Designing a nanobody against a DUF6894 domain-containing protein

The target was a DUF6894 domain-containing protein from Methylobacteriaceae.

Target sequence: MAKYRFHCTNGLECVFDARGTEVRATARLVDRARKVASDVRQSLANRTDWAEWRVSVHDLSGRRVLVQPFVQPFEKASGRARAA

Starting nanobody, numbered sequentially along the chain: EVQLVESGGGLVEAGGSLRLSCVASGLIFSRVPMAWFRQVPGQEREFVSHIRWNGGDTYYADSVKGRFTISRDNAKNAMYLQMNELKPDDTAVYYCAAAIFSFYSPTDPDDYNFWGQGTQVTVSS

A model of the two together, with the target as the first chain:
Amino acid sequence: MAKYRFHCTNGLECVFDARGTEVRATARLVDRARKVASDVRQSLANRTDWAEWRVSVHDLSGRRVLVQPFVQPFEKASGRARAA
Amino acid sequence: EVQLVESGGGLVEAGGSLRLSCVASGLIFSRVPMAWFRQVPGQEREFVSHIRWNGGDTYYADSVKGRFTISRDNAKNAMYLQMNELKPDDTAVYYCAAAIFSFYSPTDPDDYNFWGQGTQVTVSS
């Protein structure tokens, strides 16, 4: 089990995750990143650039271990053709 | 861009009252829980009060309970802190904060994603 921070950014502004979250398995990082992205999309107003946003997942030493886009390529182009 | 702007701080005699305001922009304010924290130089930020997005559930630090009242007006994108019976120990910079991740601890400053610049409250004896 390790602790990770889930920062959200479009390169110009950042939603900073100061505390971070313990995650038991690295396979769960994508699910957590998707939840964090959903939270940000539901709470920030006046944004039309979600395709530029990503979740940058870092361990506590600051090493980036995952980059998860807010909008998947297939969702961006045509919606959720493979949507769960 | 998200901005939180506090106002209403100042100098007041012990026993007096102040009303702090926090105006938010860049948020869907009606979906976002909000809190007040305060800080004395050289100390960590101290939780003061928390309010859920719908205004129904409020929570206070024991040191301010009964004297301070948190409220919000979602139509104005604003949160308020009415501070009565002020004591010299209430002297601090007061910050408003917003949490946008679904799981957060209301009293932990590290769980808040956005902060205002702070407004100084000074209570003279």
């Amino acid at each position: 089990m390790a602790k990770y921070r889930f920062h959200c950014t479009n390169g110009l502004e950042c939603v900073f995750d100061a505390r971070g979250t313990e995650v038991r398995a690295t396979a769960r990082l994508v699910d957590r990143a998707r939840k964090v992205a959903s939270d940000v999309r539901q709470s920030l107003a006046n944004r039309t650039d979600w395709a530029e946003w990503r979740v940058s997942v870092h361990d506590l030493s600051g090493r980036r271990v995952l980059v998860q886009p807010f909008v998947q390529p297939f969702e961006k182009a045509s919606g959720r053709a493979r949507a769960a | 861009e998200v901005q939180l702007v506090e106002s209403g701080g100042g100098l007041v005699e012990a026993g007096g009252s102040l009303r702090l305001s926090c105006v938010a922009s860049g948020l869907i304010f009606s979906r976002v829980p909000m809190a007040w924290f305060r800080q004395v130089p050289g100390q960590e930020r101290e939780f003061v009060s928390h309010i859920r997005w719908n205004g129904g559930d409020t929570y206070y630090a024991d040191s301010v309970k009964g004297r301070f009242t948190i409220s919000r007006d979602n139509a104005k994108n604003a949160m308020y802190l009415q501070m009565n019976e002020l004591k010299p120990d209430d002297t601090a910079v007061y910050y408003c904060a917003a949490a946008i991740f679904s799981f957060y601890s209301p009293t932990d400053p590290d769980d808040y994603n956005f902060w205002g610049q702070g407004t100084q409250v000074t209570v003279s004896s």

All structures and binding changes described here were computed predictions, not measurements.

Introduced into the starting binder, I28→R in CDR1 was a neutral change for predicted binding. Isoleucine had rested against target S43, L44 and A45, with a backbone hydrogen bond to S43. Arginine kept all of this except the L44 contact, while binder R31 lost its hydrogen bond to the backbone of target Q42. Backbone bonds can survive a change of side chain, which may explain the tolerance. The starting design remained the running best.

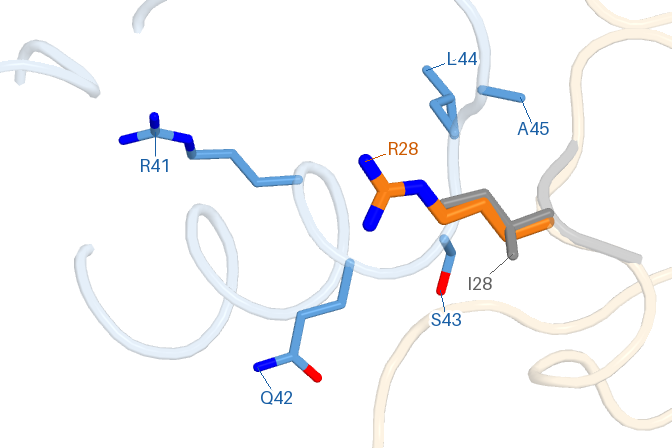
I28→R beside target residues R41 to A45, with the old side chain gray, the new one orange and the target blue. Here and below, any dashes link polar atoms that lie close in one sampled model; the text goes by what most predictions agree on, which may be fewer bonds.

Computationally, the binder carrying R31→Q in CDR1 bound unfavorably compared with the running best. The shorter, uncharged glutamine only grazed target Q42, and binder I100 lost contact with target V15. The first design had given up the Q42 hydrogen bond without penalty, so that loss alone was an unlikely explanation. R31 was kept.

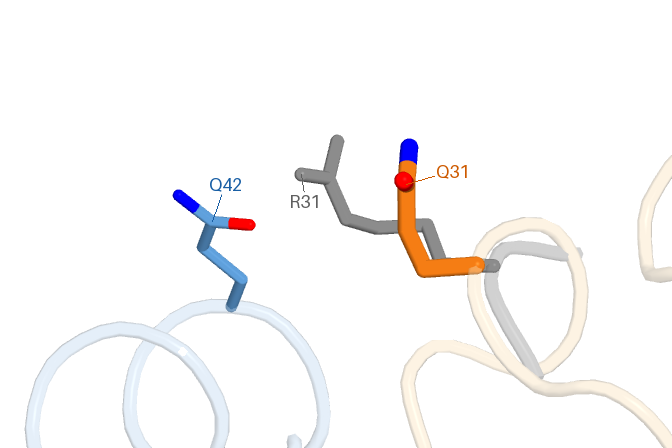
R31→Q beside target Q42.

Together, G26→Y in CDR1 and D110→E and F114→Y in CDR3 sharply weakened predicted affinity. Binder G26 had bonded backbone to backbone with target A45, D110 had lain against target A18 and R19, and F114 against target V15 and L44. The variant could not be placed reliably, so its contacts were unknown. All three side chains grew, making crowding plausible, and none was adopted.

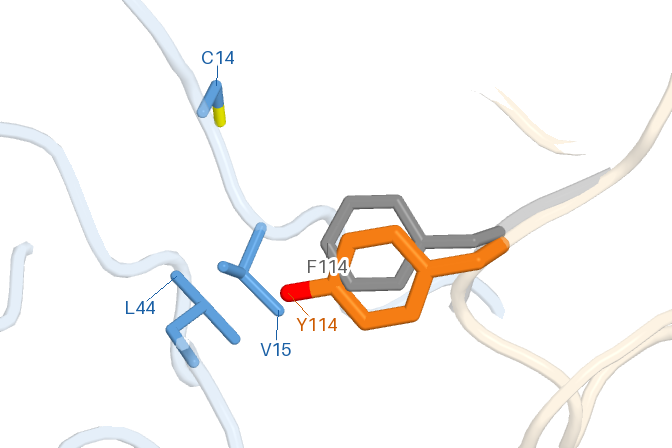
F114→Y overlaid on the earlier pose, with target C14, V15 and L44.

In the I100→V variant, altered in CDR3, the modeled interaction with the target was strengthened. Isoleucine had touched target V15, V40 and S43. Valine, one carbon smaller, touched only S43, but neighboring binder F101 now reached target V40. Trimming one side chain may have let the aromatic ring settle better into this hydrophobic patch. This design became the running best.

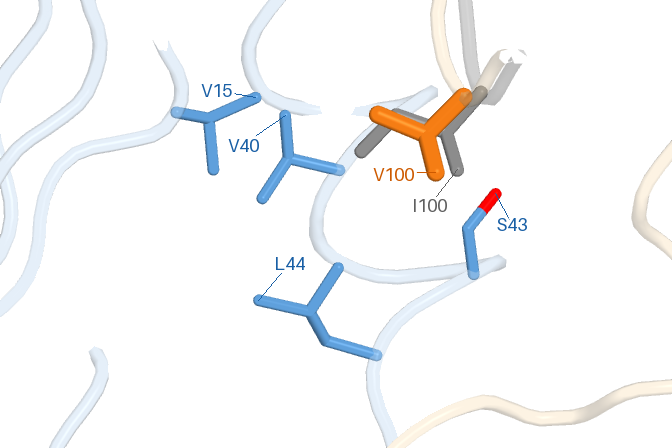
I100→V with target V15, V40, S43 and L44.

When G26→A, D111→S and N113→D were modeled together, the complex was strongly destabilized. In CDR3, D111 had formed a salt bridge with target R19, while N113 had touched target V15 and hydrogen-bonded to the backbone of target F16. Serine lacks the charge for that bridge, aspartate lacks asparagine's donor group, and alanine restricts the backbone more than glycine. With no dependable structure, the loss could not be assigned to any one change. All were discarded.

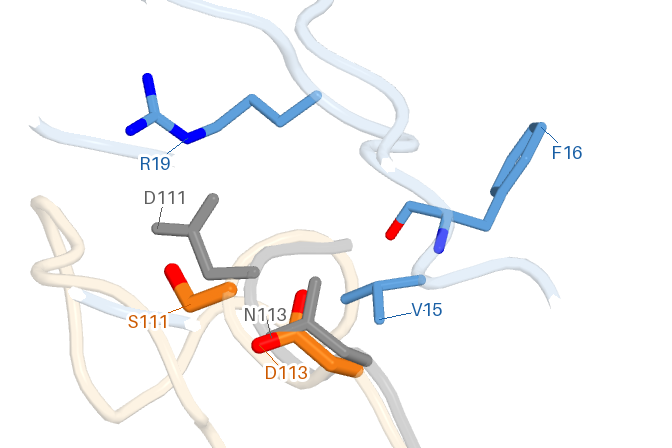
N113→D and D111→S overlaid on the earlier pose, with target V15, F16 and R19.

Introduced together, I28→R, V100→I and S102→D were a large setback for predicted binding. R28 again lacked the target L44 contact, and the restored I100 regained target V15 and V40 as binder F101 lost V40. Binder R31 and V32 also let go of target Q42 and S43, respectively. In CDR3, D102 gained a salt bridge with target K35 and kept its backbone bond to target D39, but lost serine's side-chain bond to D39. Undoing the valine probably cost something, and placing two aspartates close together may have cost more. The running best stood.

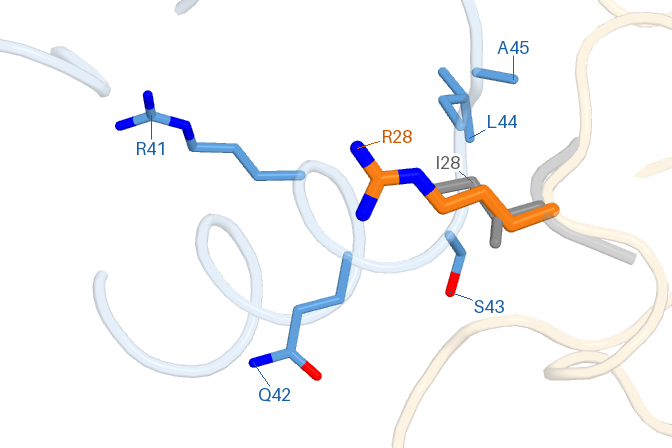
I28→R with target R41, Q42, S43, L44 and A45.

Computationally, the binder carrying I28→R alone, now alongside V100, bound comparably to the running best. Arginine again held target S43 and A45, while its contact with target L44 and the bond from binder R31 to target Q42 disappeared. Arginine by itself was therefore unlikely to have caused the preceding drop. I28 stayed in place.

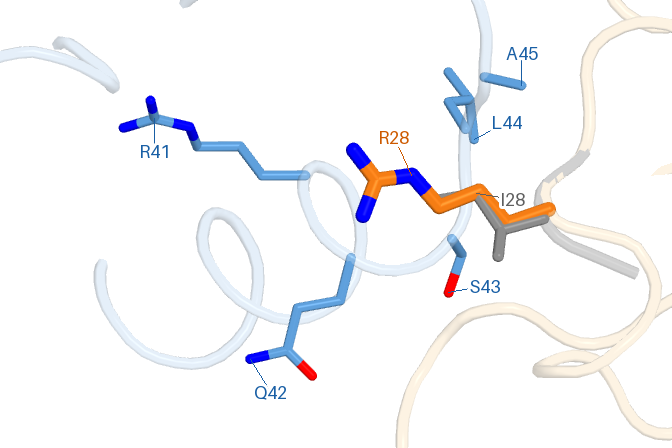
I28→R near the target stretch from R41 to A45.

The substitution I28→V left predicted affinity essentially as it was. Valine kept the backbone bond to target S43 and the contacts with S43 and A45, but fell short of L44. Binder R31 lost its bond to target Q42, and binder F103 slipped off target R32. Such different residues as valine and arginine both fitting suggested that the backbone did much of the work here. Valine was not carried forward.

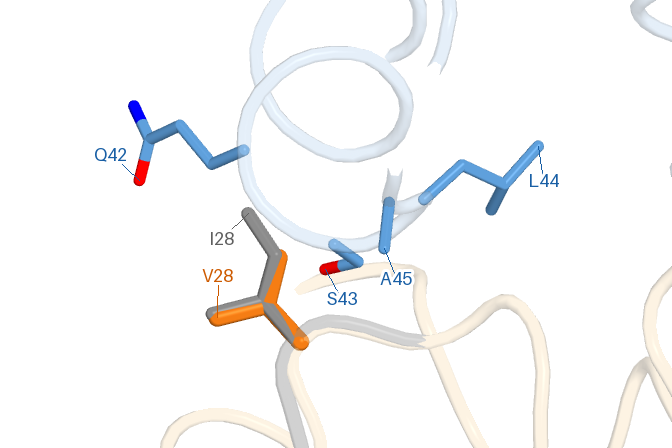
I28→V with target Q42, S43, L44 and A45.

In the variant combining I28→W, V100→L and N113→F, the modeled interaction was greatly weakened, and no trustworthy arrangement emerged. Tryptophan added bulk beside target S43 to A45, leucine enlarged a position where trimming had helped, and phenylalanine could not reproduce asparagine's side-chain bond to target F16. Any of these might have been responsible, and the running best was unchanged.

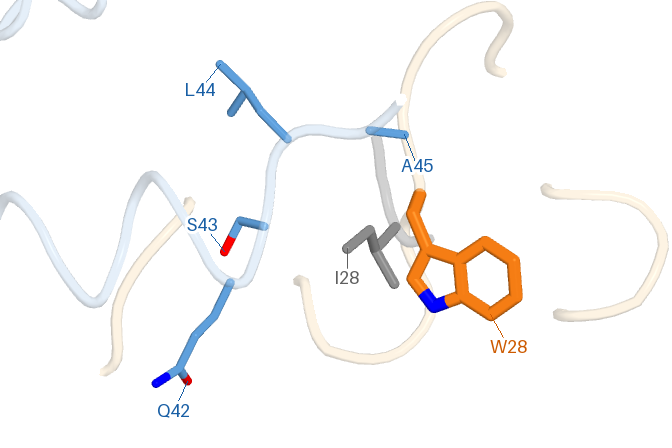
I28→W overlaid on the earlier pose, with target Q42 to A45.

When L27→F, I28→Y and F114→V were modeled together, the complex was severely destabilized. Binder L27 had only brushed target S43 to A45, beside the firmer contacts of I28. The design put two aromatic rings into this part of CDR1 while removing the CDR3 ring that had covered target V15 and L44. Crowding and lost hydrophobic contact were both possible, but the structure was too uncertain to tell. The set was dropped.

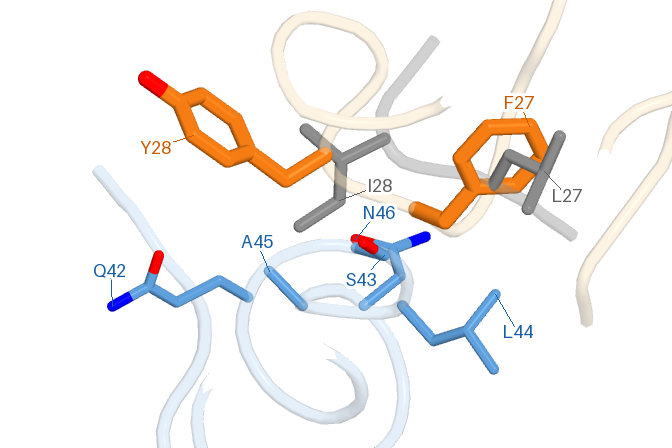
I28→Y and L27→F with target Q42 to N46.

Introduced as a group, L27→G, D108→Y and D110→E were a major setback for predicted binding. In the running best, D108 in CDR3 had skimmed target R19, while D110 had touched target A18 and R19 and shared a backbone bond with R19. The substitutions removed one negative charge near this arginine, extended another and made CDR1 more flexible. No reliable placement was found to distinguish these effects, and none was retained.

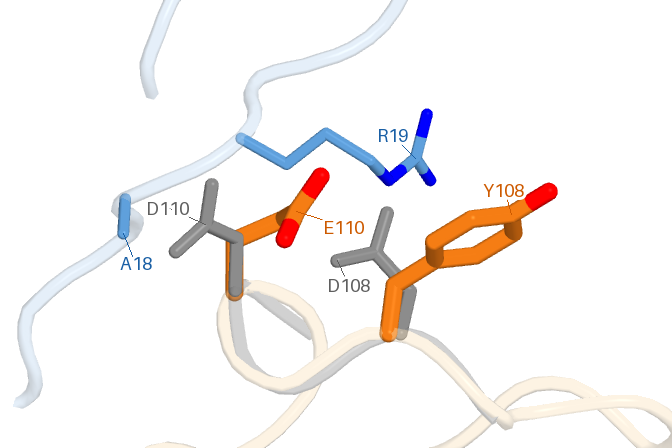
D110→E and D108→Y overlaid on the earlier pose, with target A18 and R19.

Computationally, the binder carrying F103→M in CDR3 bound about as well as the running best. Phenylalanine had leaned against target R32 and K35, whereas methionine made only glancing contact with target R19 and R32. Contact with these long, mobile side chains apparently contributed little. With nothing gained, F103 stayed.

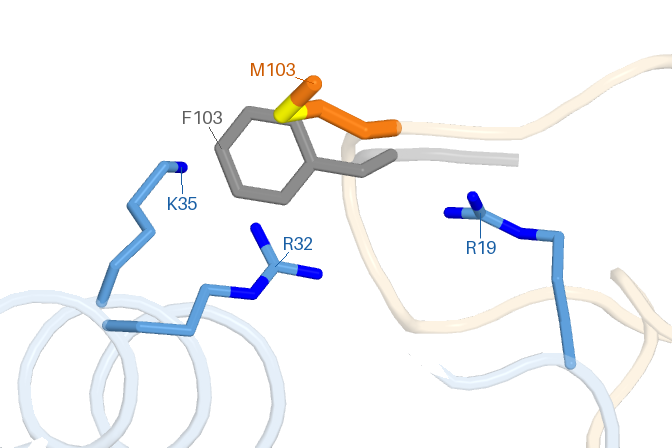
F103→M with target R19, R32 and K35.

The substitution F101→T in CDR3 greatly weakened predicted affinity. Phenylalanine had spanned target V15, D17, V36 and V40, while the small, polar threonine scarcely reached V36, D39 and V40. Binder V100 gained a backbone bond to target S43 and binder F103 met target V36, but binder R31 and D110 lost their bonds to target Q42 and R19. The ring seemed to be an anchor that these adjustments could not replace, and it was kept.

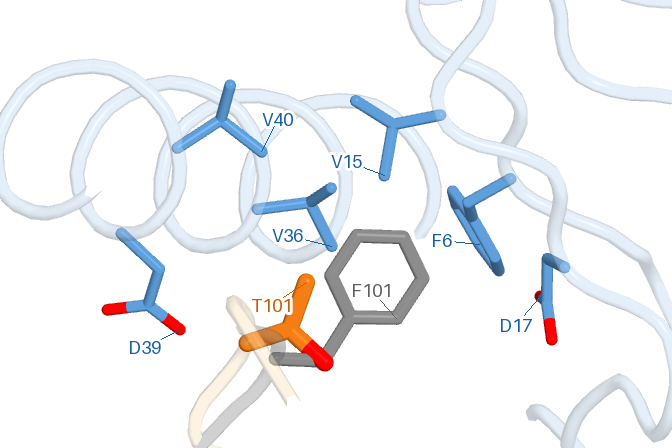
F101→T with target F6, V15, D17, V36, D39 and V40.

In the variant with I28→F, F103→A and D108→W, the modeled interaction was much weakened. Large rings replaced the isoleucine beside target S43 to A45 and the aspartate near target R19, while alanine removed most of the side chain facing target R32 and K35. The binder's position could not be resolved, leaving the cause open, and the running best held.

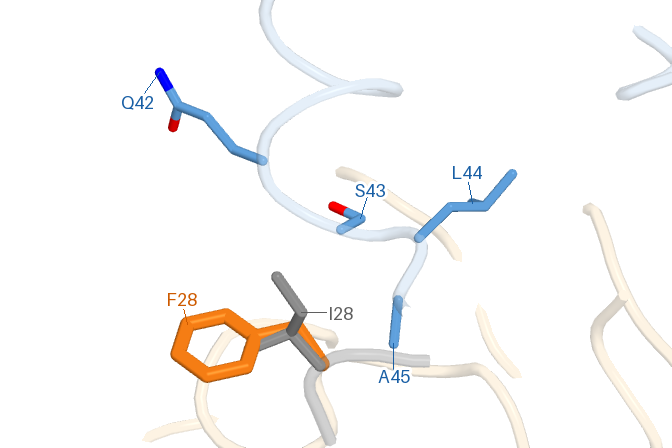
I28→F overlaid on the earlier pose, with target Q42 to A45.

When I28→R, W53→G in CDR2 and Y104→R in CDR3 were modeled together, the complex was stabilized. R28 kept its hold on target S43 and A45, added contact with Q42 and hydrogen-bonded to the backbone of L44, although binder R31 lost its Q42 bond. Positions 53 and 104 had no persistent target contact before or after. Since I28→R alone had been neutral, one or both may have helped indirectly, perhaps by reshaping the loops, but the contacts did not show how. All three substitutions entered the new running best.

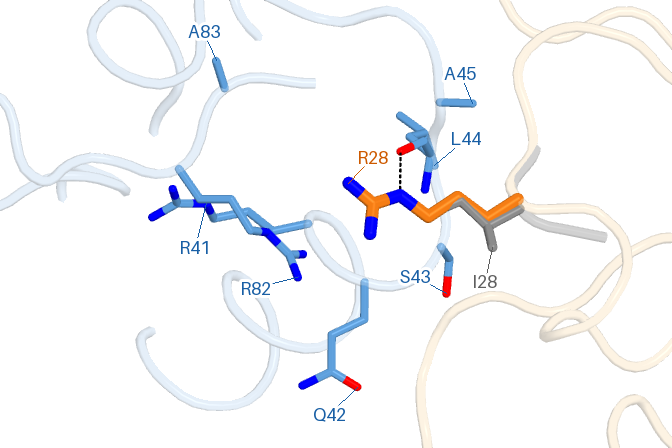
I28→R with target R41 to A45, R82 and A83.

Introduced into this binder, R28→Y, V100→N and F101→R were a large setback for predicted binding, leaving no credible structure of the complex. Tyrosine replaced the arginine that had bonded to target L44, and polar or charged groups replaced the hydrophobic pair facing target S43 and the V15, V36 and V40 patch. Losing the F101 ring was a reasonable suspect given the threonine result, though it was not isolated here. The design was set aside.

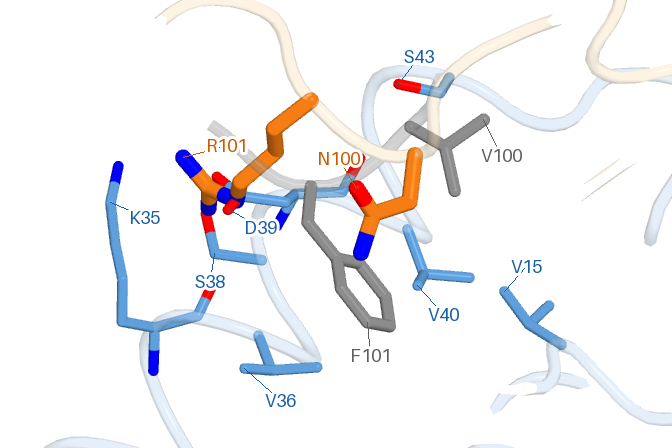
F101→R and V100→N overlaid on the earlier pose, with target residues including V15, V36, V40 and S43.

Computationally, the binder carrying P33→S in CDR1 bound comparably to the running best. Neither residue made lasting contact with the target, and the loop seemed not to depend on proline's rigidity. P33 was retained.

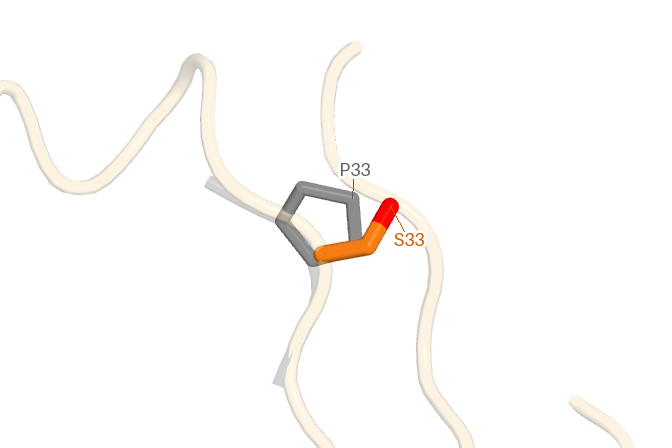
P33→S, with no target residue close enough to be drawn.

Together, G26→Q, L27→F and F114→V sharply lowered predicted affinity. Glutamine replaced the glycine bonded to target A45, phenylalanine enlarged a residue at the edge of target S43 to A45, and valine shrank the side chain covering target V15. No dependable structure showed which mattered, and none was adopted.

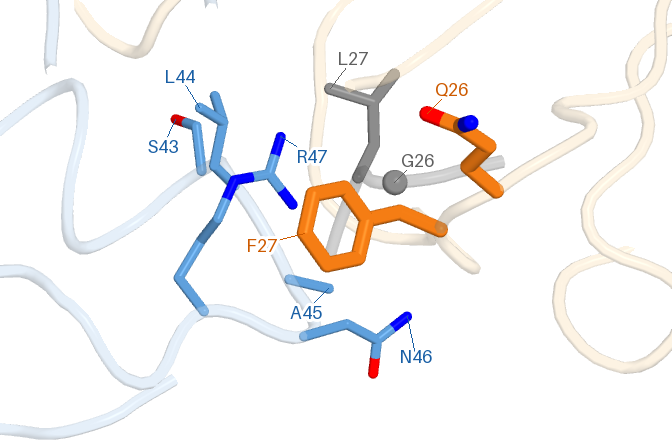
L27→F and G26→Q overlaid on the earlier pose, with target S43 to R47.

The best design overall carried I28→R, W53→G, I100→V and Y104→R. It was predicted to bind far better than the starting nanobody, with a confidently modeled interface.

Final sequence: EVQLVESGGGLVEAGGSLRLSCVASGLRFSRVPMAWFRQVPGQEREFVSHIRGNGGDTYYADSVKGRFTISRDNAKNAMYLQMNELKPDDTAVYYCAAAVFSFRSPTDPDDYNFWGQGTQVTVSS

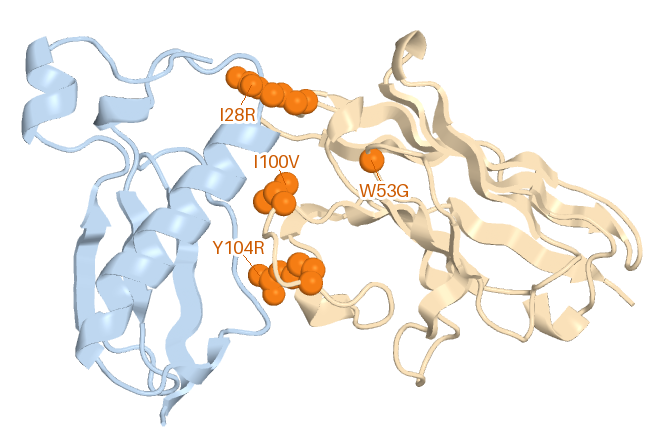
The final complex, with the target pale blue, the binder pale orange and side chains that differ from the start as orange spheres.

For this target, the predictions favored a large hydrophobic side chain at binder position 101, with phenylalanine covering target V15, V36 and V40, and a compact valine beside it at 100. Around that center, the favored design kept binder S102 bonded to target D39, acidic D110 and D111 against target R19, N113 bonded to target F16, and F114 on target V15. These surrounding residues were changed only in combinations, so their individual importance was less certain.

In CDR1, the predictions favored preserving the backbone bonds from binder G26 and position 28 to target A45 and S43. Position 28 accepted isoleucine, valine or arginine, the last performing best in the company of G53 and R104, while position 31 preferred arginine to glutamine. The modeled results argued against small or polar replacements for F101. More tentatively, they argued against aromatic residues at 28, any replacement of G26, and an acid at 102 facing target D39.